# Nanobody substitutions against a BppU N-terminal domain-containing protein

The target was a BppU N-terminal domain-containing protein from Streptosporangiaceae.

Target sequence: MAQLLKLRLIEGNDDTVELAITRNGAAVPLADADIELLLKTTEYQTDDDAVLLSRDGGEITVTDADAGLAEATLDGSLITADLTWWRCDVIDAGARHTALYGDLEVTNV

Starting nanobody binder, numbered sequentially along the chain: QVQLVESGGGLVQPGGSLRLSCAASGSLLSFRTVGWYRQAPGEQRESVASMKLLGGTDYADSVKGRFTISRDNAKNTVALQMNSLKPEDTAVYYCHALRVRDGVESDYWGQGTQVTVSS

Folding the sequences together gives this model.
């Protein structure tokens, strides 16, 4: 159900990451959902050690709820070259589902 | 289990400066907010300064312009620079972190560090 997707960022740059949330090829309605974006140094890093952004925290904005579209605002101080993994979860009615995950490539230019 | 440890408190004359630091055992970037509270004898604990993940700050009116909160992501610390200290700033200062996941709020507190401003 979750989609494997490589994400590329530049160390220290402010960035906006567009998130297209689908399930079985169909857009997931986001009107009442929270969304989490986790940036990790490894796939196995615990969530408590990750960079955690969320809709409820104000770091993620739903841009088109019916289309499953959201944007995450990333301050450059959060984006470091030791990050190698990322995950995006959708939380709706108390149920958590991973929507997107994969390699994170942060380039120090 | 997140642990927060404050340092940098002490005795200082009015008009002086102190820098408090808080070290965390887990990533400070997993928290909604991090910050500082204080409690004077006989008073309720009150917010002094806080910082959101994206850097937005908030200060108590009584400390604006004198206190500055900052976060060092590489050291995983949050600091409070306190300038132009007044006797009214005398209190125990606590590091605080708020994590919010799945609608559950978790508050984490340090042990506190005494700041005393006296002639």
């Amino acid at each position: 159900m979750a989609q494997l997707l490589k994400l590329r960022l530049i160390e220290g740059n402010d960035d906006t990451v567009e998130l297209a949330i689908t399930r079985n090829g169909a857009a997931v309605p986001l009107a009442d959902a929270d969304i989490e974006l986790l940036l990790k140094t490894t796939e196995y890093q615990t969530d408590d050690d990750a960079v955690l952004l969320s809709r409820d925290g104000g770091e993620i904005t739903v841009t088109d709820a019916d289309a499953g579209l959201a944007e995450a605002t990333l301050d450059g101080s959060l984006i470091t070259a030791d990050l190698t993994w990322w995950r995006c979860d959708v939380i709706d009615a108390g149920a958590r589902h991973t929507a997107l995950y994969g390699d994170l490539e942060v380039t120090n230019v | 289990q997140v642990q927060l440890v404050e340092s940098g408190g002490g005795l200082v004359q009015p008009g002086g400066s102190l820098r408090l630091s808080c070290a965390a055992s887990g990533s400070l970037l997993s928290f909604r907010t991090v910050g500082w509270y204080r409690q004077a004898p006989g008073e309720q604990r009150e917010s002094v300064a806080s910082m959101k993940l994206l850097g937005g700050t908030d200060y108590a009116d009584s400390v604006k312009g004198r206190f500055t909160i900052s976060r060092d992501n590489a050291k995983n610390t949050v600091a409070l620079q306190m300038n132009s200290l007044k006797p009214e700033d005398t209190a125990v200062y606590y590091c605080h972190a708020l994590r919010v996941r799945d609608g559950v709020e978790s508050d984490y507190w340090g042990q506190g560090t005494q700041v005393t401003v006296s002639s």

All structures and binding effects described here came from computation rather than measurement.

## 1. Leu53 to Glu and Asp102 to Glu

Leu53 to Glu in CDR2 and Asp102 to Glu in CDR3, placed together in the starting design (the first incumbent), appeared highly unfavorable to predicted binding. Binder Leu53 had packed against target Leu53, Glu59 and Leu78, while Asp102 had formed a salt bridge with target Arg96. The variant could not be positioned reliably. A carboxylate may suit that leucine-rich, acidic patch poorly, but the two effects were not separated.

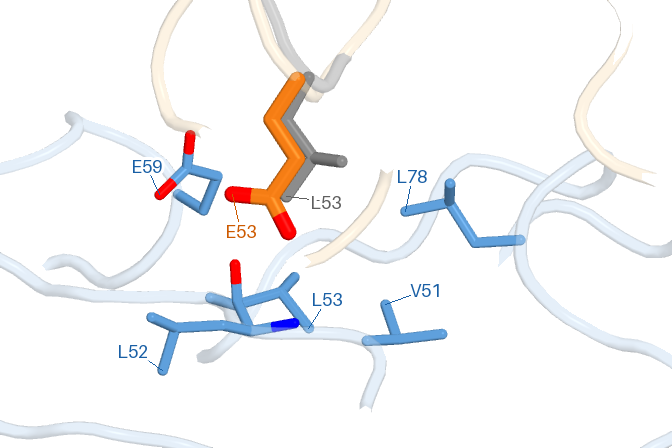
Binder Leu53 to Glu near target Leu53, Glu59 and Leu78, with the old side chain gray, the new one orange and target residues blue. Dashes in these pictures mark polar contacts in a single prediction; the description keeps to bonds found in a majority of the models.

## 2. Arg101 to Lys

Predicted binding after Arg101 to Lys in CDR3 was much weaker. The arginine had formed salt bridges with target Glu36 and Asp47 and packed against Asp47 and Leu52, close to the like charges of Arg87 and Arg96. No dependable binding mode emerged. Since lysine retains the positive charge, the contacts offered no clear explanation.

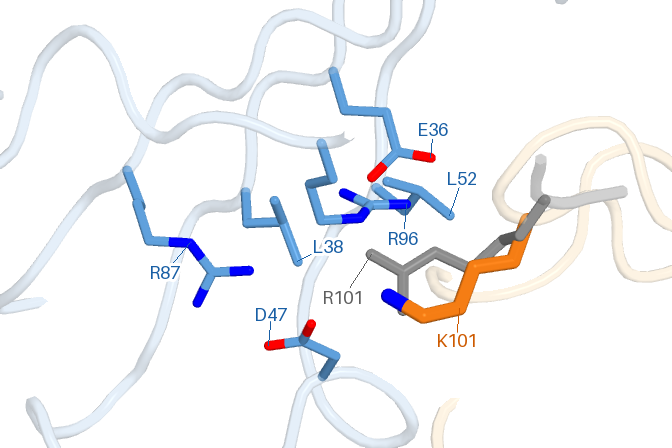
Binder Arg101 to Lys among target Glu36, Asp47, Leu52, Arg87 and Arg96.

## 3. Asp102 to Thr

Asp102 to Thr made modelled binding much weaker. The aspartate had paired with target Arg96, despite lying near acidic Glu36. The variant's placement was uncertain, but neutral threonine cannot form a salt bridge, which may account for the loss.

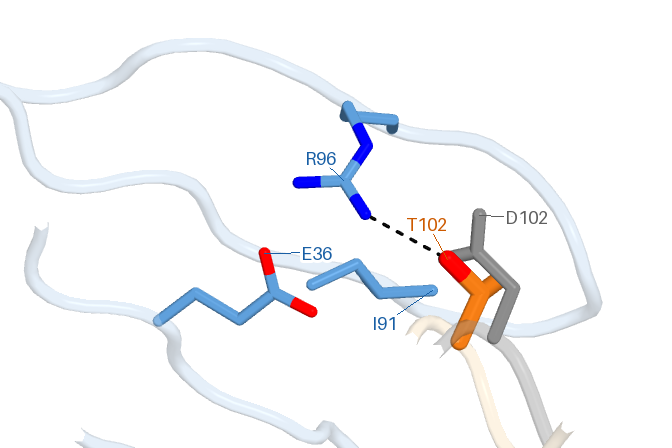
Binder Asp102 to Thr near target Glu36, Ile91 and Arg96.

## 4. Leu54 to Val

Leu54 to Val in CDR2 seemed strongly detrimental to computed binding. The leucine had rested against target Glu59 and Thr73, and no reliable complex was obtained with valine. Shorter and branched nearer the backbone, valine may have fitted that surface poorly.

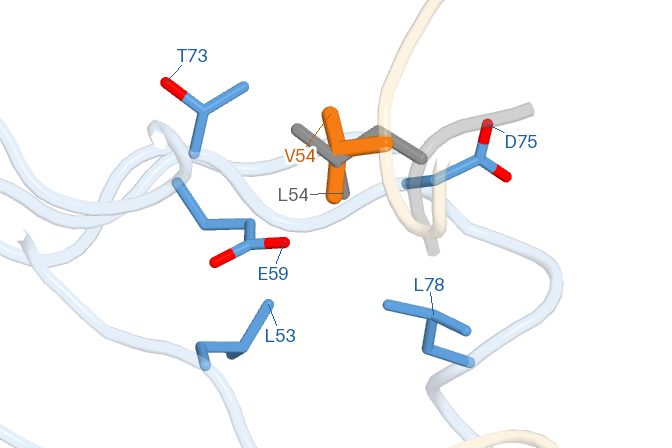
Binder Leu54 to Val near target Glu59, Thr73 and Leu78.

## 5. Ser27 to Asp

After Ser27 to Asp in CDR1, predicted binding was far weaker. The serine had packed against target Asp49, part of a helical run of three aspartates. The variant had no well-defined position, and repulsion from that acidic stretch was a plausible cause.

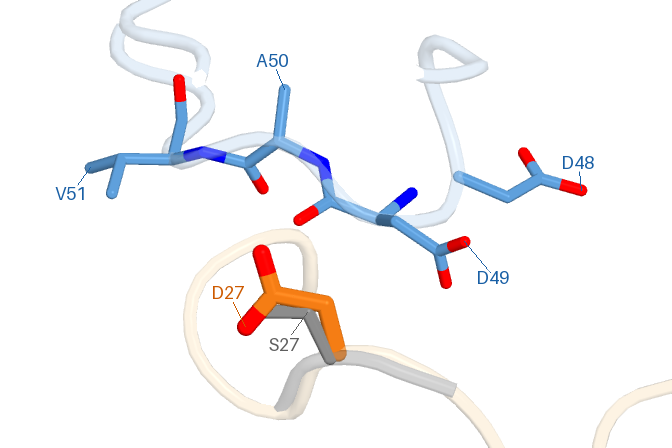
Binder Ser27 to Asp beside target Asp48 and Asp49.

## 6. Asp102 to Ser

Asp102 to Ser greatly weakened predicted binding. Serine still reached target Arg96, but through a hydrogen bond instead of a salt bridge. Together with the threonine result, this suggested that pairing charges with Arg96 was worth more than relieving repulsion from target Glu36.

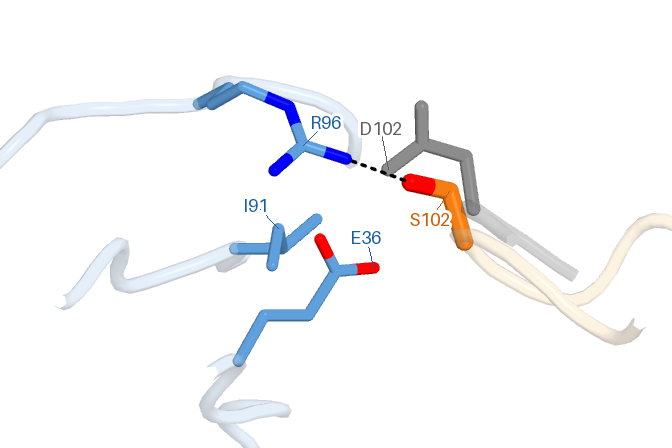
Binder Asp102 to Ser near target Glu36 and Arg96.

## 7. Arg32 to His

Arg32 to His in CDR1 appeared favorable to modelled binding, and this variant became the incumbent. Arginine had hydrogen-bonded to the backbone of target Asp56 and packed against Asp56 and Gly57. Histidine kept the Gly57 packing and hydrogen-bonded to the Gly57 backbone and to Glu59. Its compact polar ring may have matched this target loop better than the long, flexible arginine.

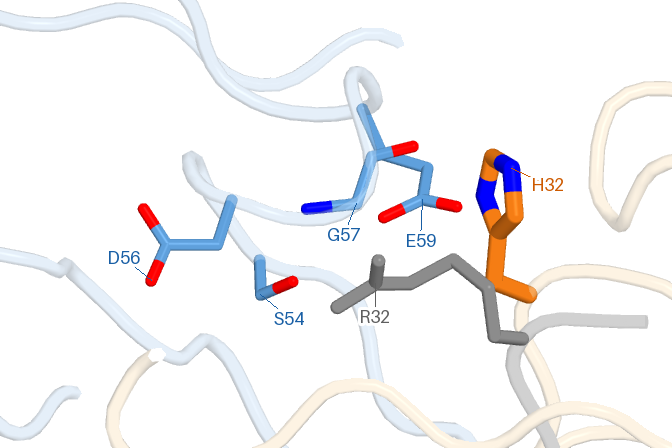
Binder Arg32 to His beside target Asp56, Gly57 and Glu59.

## 8. Ser30 to Ala

Computed binding after Ser30 to Ala in CDR1 was much weaker. In the incumbent, serine only grazed target Asp47, Asp48, Ala50 and Leu52, and alanine grazed the last three. These faint contacts did not explain so large a drop, although the hydroxyl may have mattered, since Ser30 had hydrogen-bonded to the Asp48 backbone in the starting design.

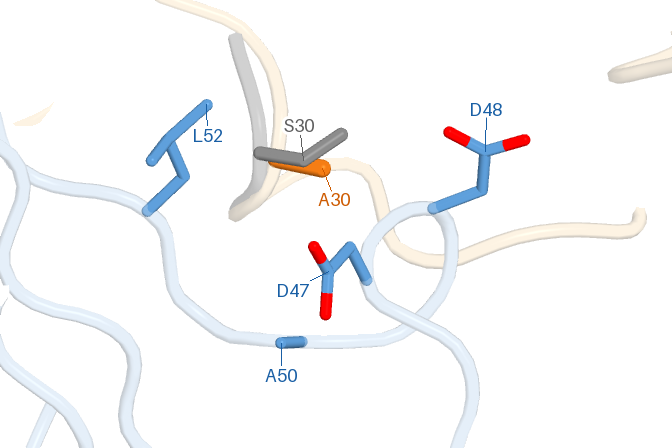
Binder Ser30 to Ala near target Asp47, Asp48, Ala50 and Leu52.

## 9. Gly26 to His and Arg99 to Phe

Gly26 to His in CDR1, combined with Arg99 to Phe in CDR3, made predicted binding far weaker. Glycine had lain at the fringe of target Asp48 and Asp49, while arginine had formed a salt bridge with Asp48. The variant could not be placed with confidence. Phenylalanine cannot supply that charge pairing, but histidine might also have contributed.

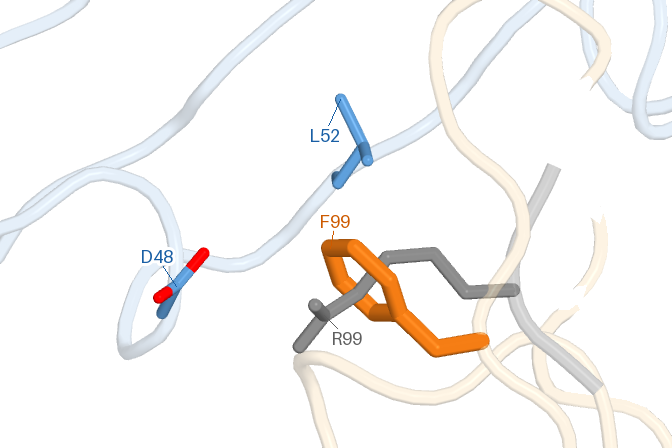
Binder Arg99 to Phe near target Asp48 and Leu52.

## 10. Leu53 to Asn

In the incumbent, Leu53 to Asn seemed unfavorable to predicted binding. The binder adopted a different orientation, in which asparagine hydrogen-bonded to target Glu59 and the former packing against target Leu53, Glu59 and Leu78 was gone. The polar contact apparently did not compensate for the lost hydrophobic one.

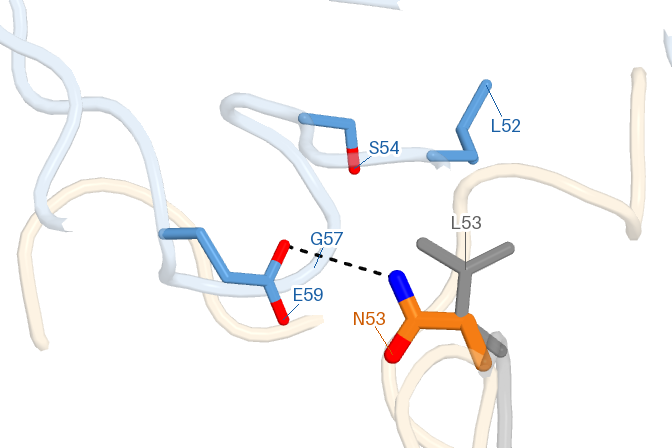
Binder Leu53 to Asn near target Gly57 and Glu59, with the earlier binder superimposed on the new pose.

## 11. Arg99 to Ile and Asp102 to Glu

Modelled binding after Arg99 to Ile and Asp102 to Glu was much weaker. Isoleucine made no persistent target contact, forfeiting the salt bridge with Asp48. Glutamate preserved the bridge to target Arg96 and added packing against Ile91, while binder Arg101 stopped packing against target Asp47. The missing charge at position 99 was a likely cause, though neither substitution was tested alone.

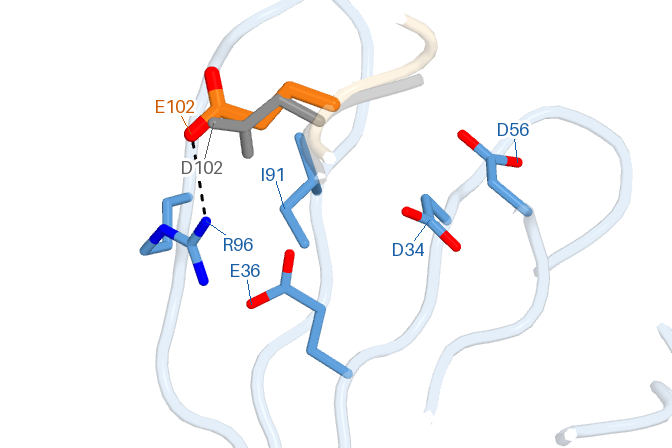
Binder Asp102 to Glu near target Glu36, Ile91 and Arg96.

## 12. Ser27 to Thr and Arg101 to Lys

Ser27 to Thr together with Arg101 to Lys sharply weakened computed binding. Besides packing against target Asp49, Ser27 had shared a main-chain hydrogen bond with Asp48 in the incumbent, and Arg101 had bridged target Glu36 and Asp47. No reliable arrangement was found, leaving the role of each conservative change unresolved.

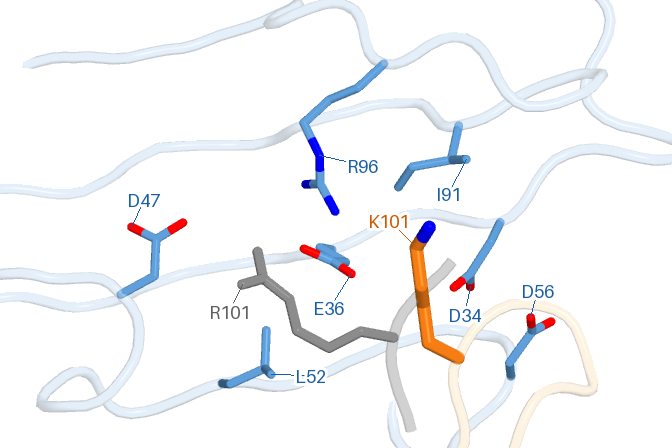
Binder Arg101 to Lys near target Glu36, Asp47, Leu52 and Arg96.

## 13. Leu54 to Tyr

Leu54 to Tyr appeared highly unfavorable to predicted binding. Leucine had packed against target Glu59 and Thr73, whereas the tyrosine variant had no settled position. With valine also disfavored, the site seemed sensitive to shape, and the aromatic ring may have been too bulky.

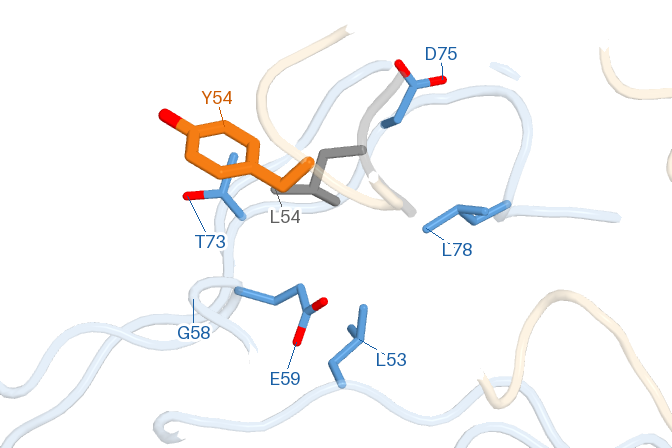
Binder Leu54 to Tyr near target Glu59, Thr73 and Asp75.

## 14. Ser27 to Thr

Predicted binding after Ser27 to Thr alone was far weaker, and the complex was poorly defined. This substitution was therefore sufficient for a loss like that of variant 12. The extra methyl group may have disturbed the close approach that let serine pack against target Asp49 and bond through its backbone to Asp48.

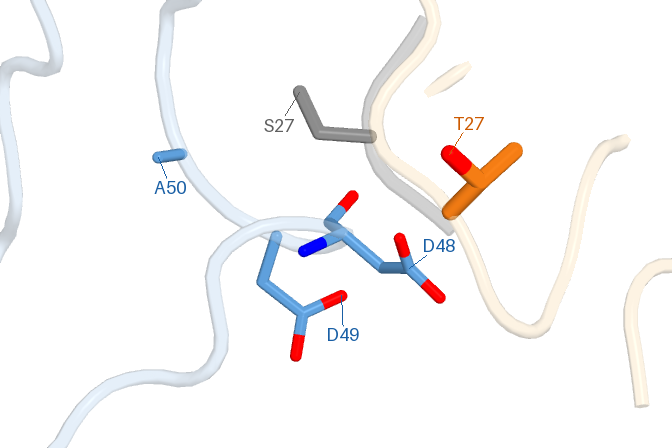
Binder Ser27 to Thr beside target Asp48, Asp49 and Ala50.

## 15. Gly26 to Thr and Arg101 to Lys

Gly26 to Thr with Arg101 to Lys made modelled binding stronger, and both joined His32 in the new incumbent. Threonine packed against target Asp48, which glycine had only brushed. Lysine reproduced the contacts of arginine, including the salt bridges with target Glu36 and Asp47. Binder Ser27 and Asp102 also gained backbone hydrogen bonds with target Asp49 and Glu36, respectively.

Lysine had fared poorly in variants 2 and 12, so its effect apparently depended on context. Threonine was never tested alone, and the gain could be assigned only to the pair.

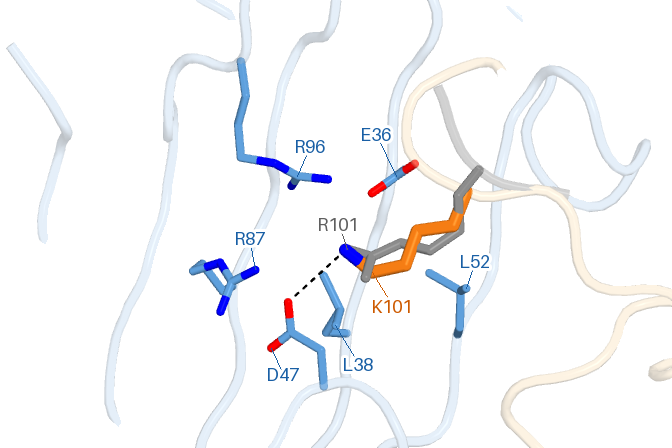
Binder Arg101 to Lys among target Glu36, Asp47, Leu52, Arg87 and Arg96.

## 16. Leu29 to Ile

Leu29 to Ile in CDR1 seemed very unfavorable to computed binding. Leucine had packed against target Val51 and Leu78 and shared a main-chain hydrogen bond with Leu52 on a target strand. The variant could not be located reliably. Because isoleucine is similarly hydrophobic, its branching next to the backbone was the likelier problem.

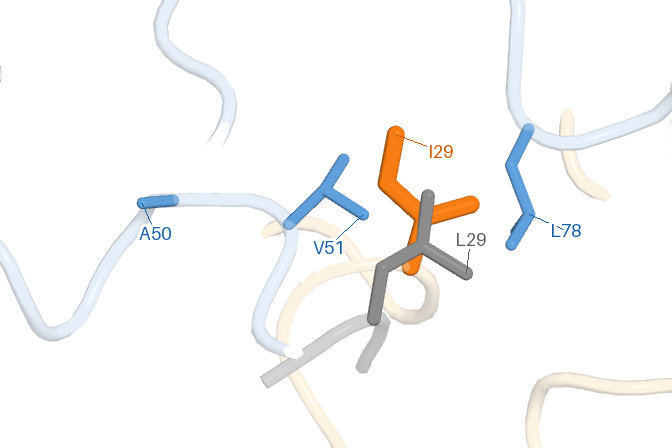
Binder Leu29 to Ile near target Ala50, Val51 and Leu78.

## 17. Leu54 to Gly

After Leu54 to Gly, predicted binding was weaker. Packing against target Glu59 and Thr73 disappeared, leaving only a marginal contact with Asp75. The loss was smaller than those seen with valine or tyrosine in earlier incumbents, hinting that an ill-fitting side chain cost more here than an absent one.

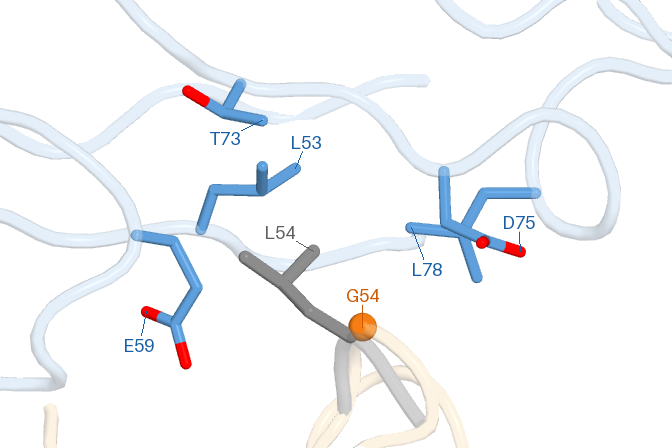
Binder Leu54 to Gly near target Glu59, Thr73 and Asp75.

## 18. Gly103 to Arg

Gly103 to Arg in CDR3 made predicted binding stronger and was carried forward. Glycine had scarcely reached target Glu36 and Asp56. Arginine formed a salt bridge with Asp56, hydrogen-bonded to the backbone of Asp32, and packed against Ala33, Asp34 and Ile91 of the target. Elsewhere, binder Ser30 gained a main-chain hydrogen bond with target Ala50, while binder His32 lost its bond to target Glu59. The long, positive side chain probably helped by engaging a largely unused acidic surface.

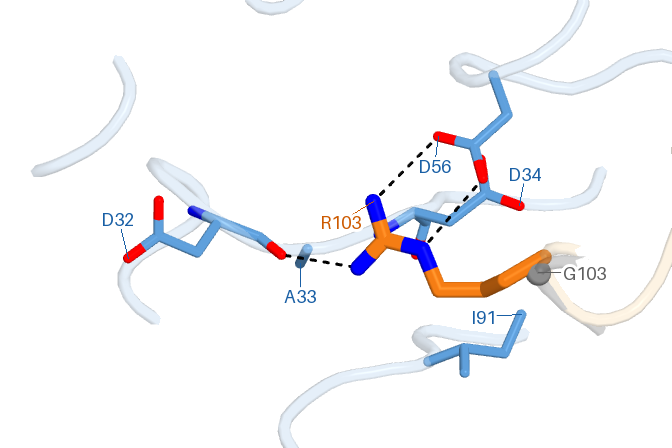
Binder Gly103 to Arg near target Asp32, Ala33, Asp34, Asp56 and Ile91.

## 19. Thr26 to His and Arg99 to Trp

Thr26 to His with Arg99 to Trp appeared strongly unfavorable to modelled binding. Histidine kept the packing against target Asp48, but tryptophan only skimmed Asp48 and Leu52, and the salt bridge was gone. Binder Ser27 and Ser30 also lost their main-chain hydrogen bonds with target Asp48 and Ala50. All three variants lacking Arg99 fared much worse, which implicated its charge, although each carried a second substitution.

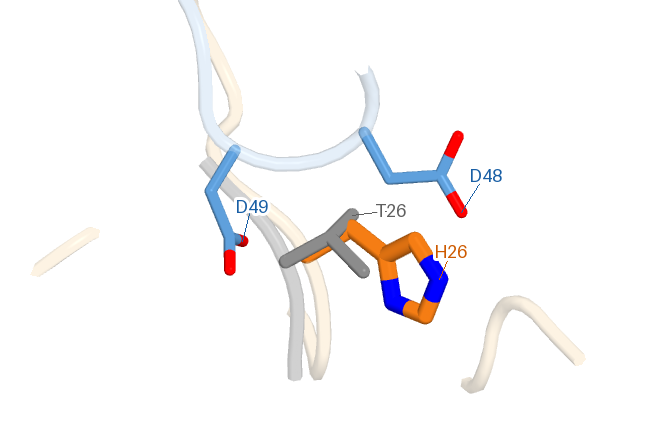
Binder Thr26 to His beside target Asp48 and Asp49.

## Final design and target preferences

Variant 18 was the best design, carrying Gly26 to Thr, Arg32 to His, Arg101 to Lys and Gly103 to Arg. Its interface was confidently modelled, and its predicted binding was much stronger than that of the starting design.

Final sequence: QVQLVESGGGLVQPGGSLRLSCAASTSLLSFHTVGWYRQAPGEQRESVASMKLLGGTDYADSVKGRFTISRDNAKNTVALQMNSLKPEDTAVYYCHALRVKDRVESDYWGQGTQVTVSS

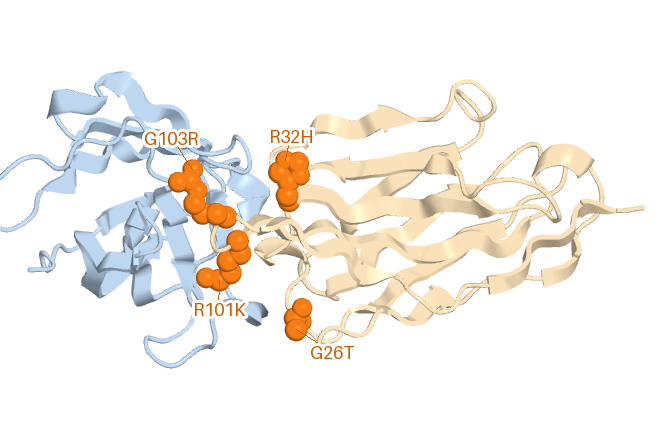
The final complex, with the target pale blue, the binder pale orange and side chains differing from the start as orange spheres.

The predictions favored a CDR3 that complemented the target's charges. Binder Arg99 paired with target Asp48, Lys101 with Glu36 and Asp47, and Arg103 with Asp56, while binder Asp102 paired with target Arg96. Either lysine or arginine could make the contacts at position 101, depending on context.

In CDR1, they favored small polar residues (Thr26, Ser27 and Ser30) along the target's Asp48 to Ala50 stretch, and histidine at position 32 against target Gly57. Binder leucines 29, 53 and 54 supplied packing against target Val51, Glu59, Thr73 and Leu78, and every replacement tried lowered predicted binding.

The predictions argued against neutral residues at binder position 102 and, less directly, at 99. They also disfavored aspartate or threonine at 27, alanine at 30, polar residues at 53, and changes of side-chain shape at 29 and 54, even seemingly conservative ones.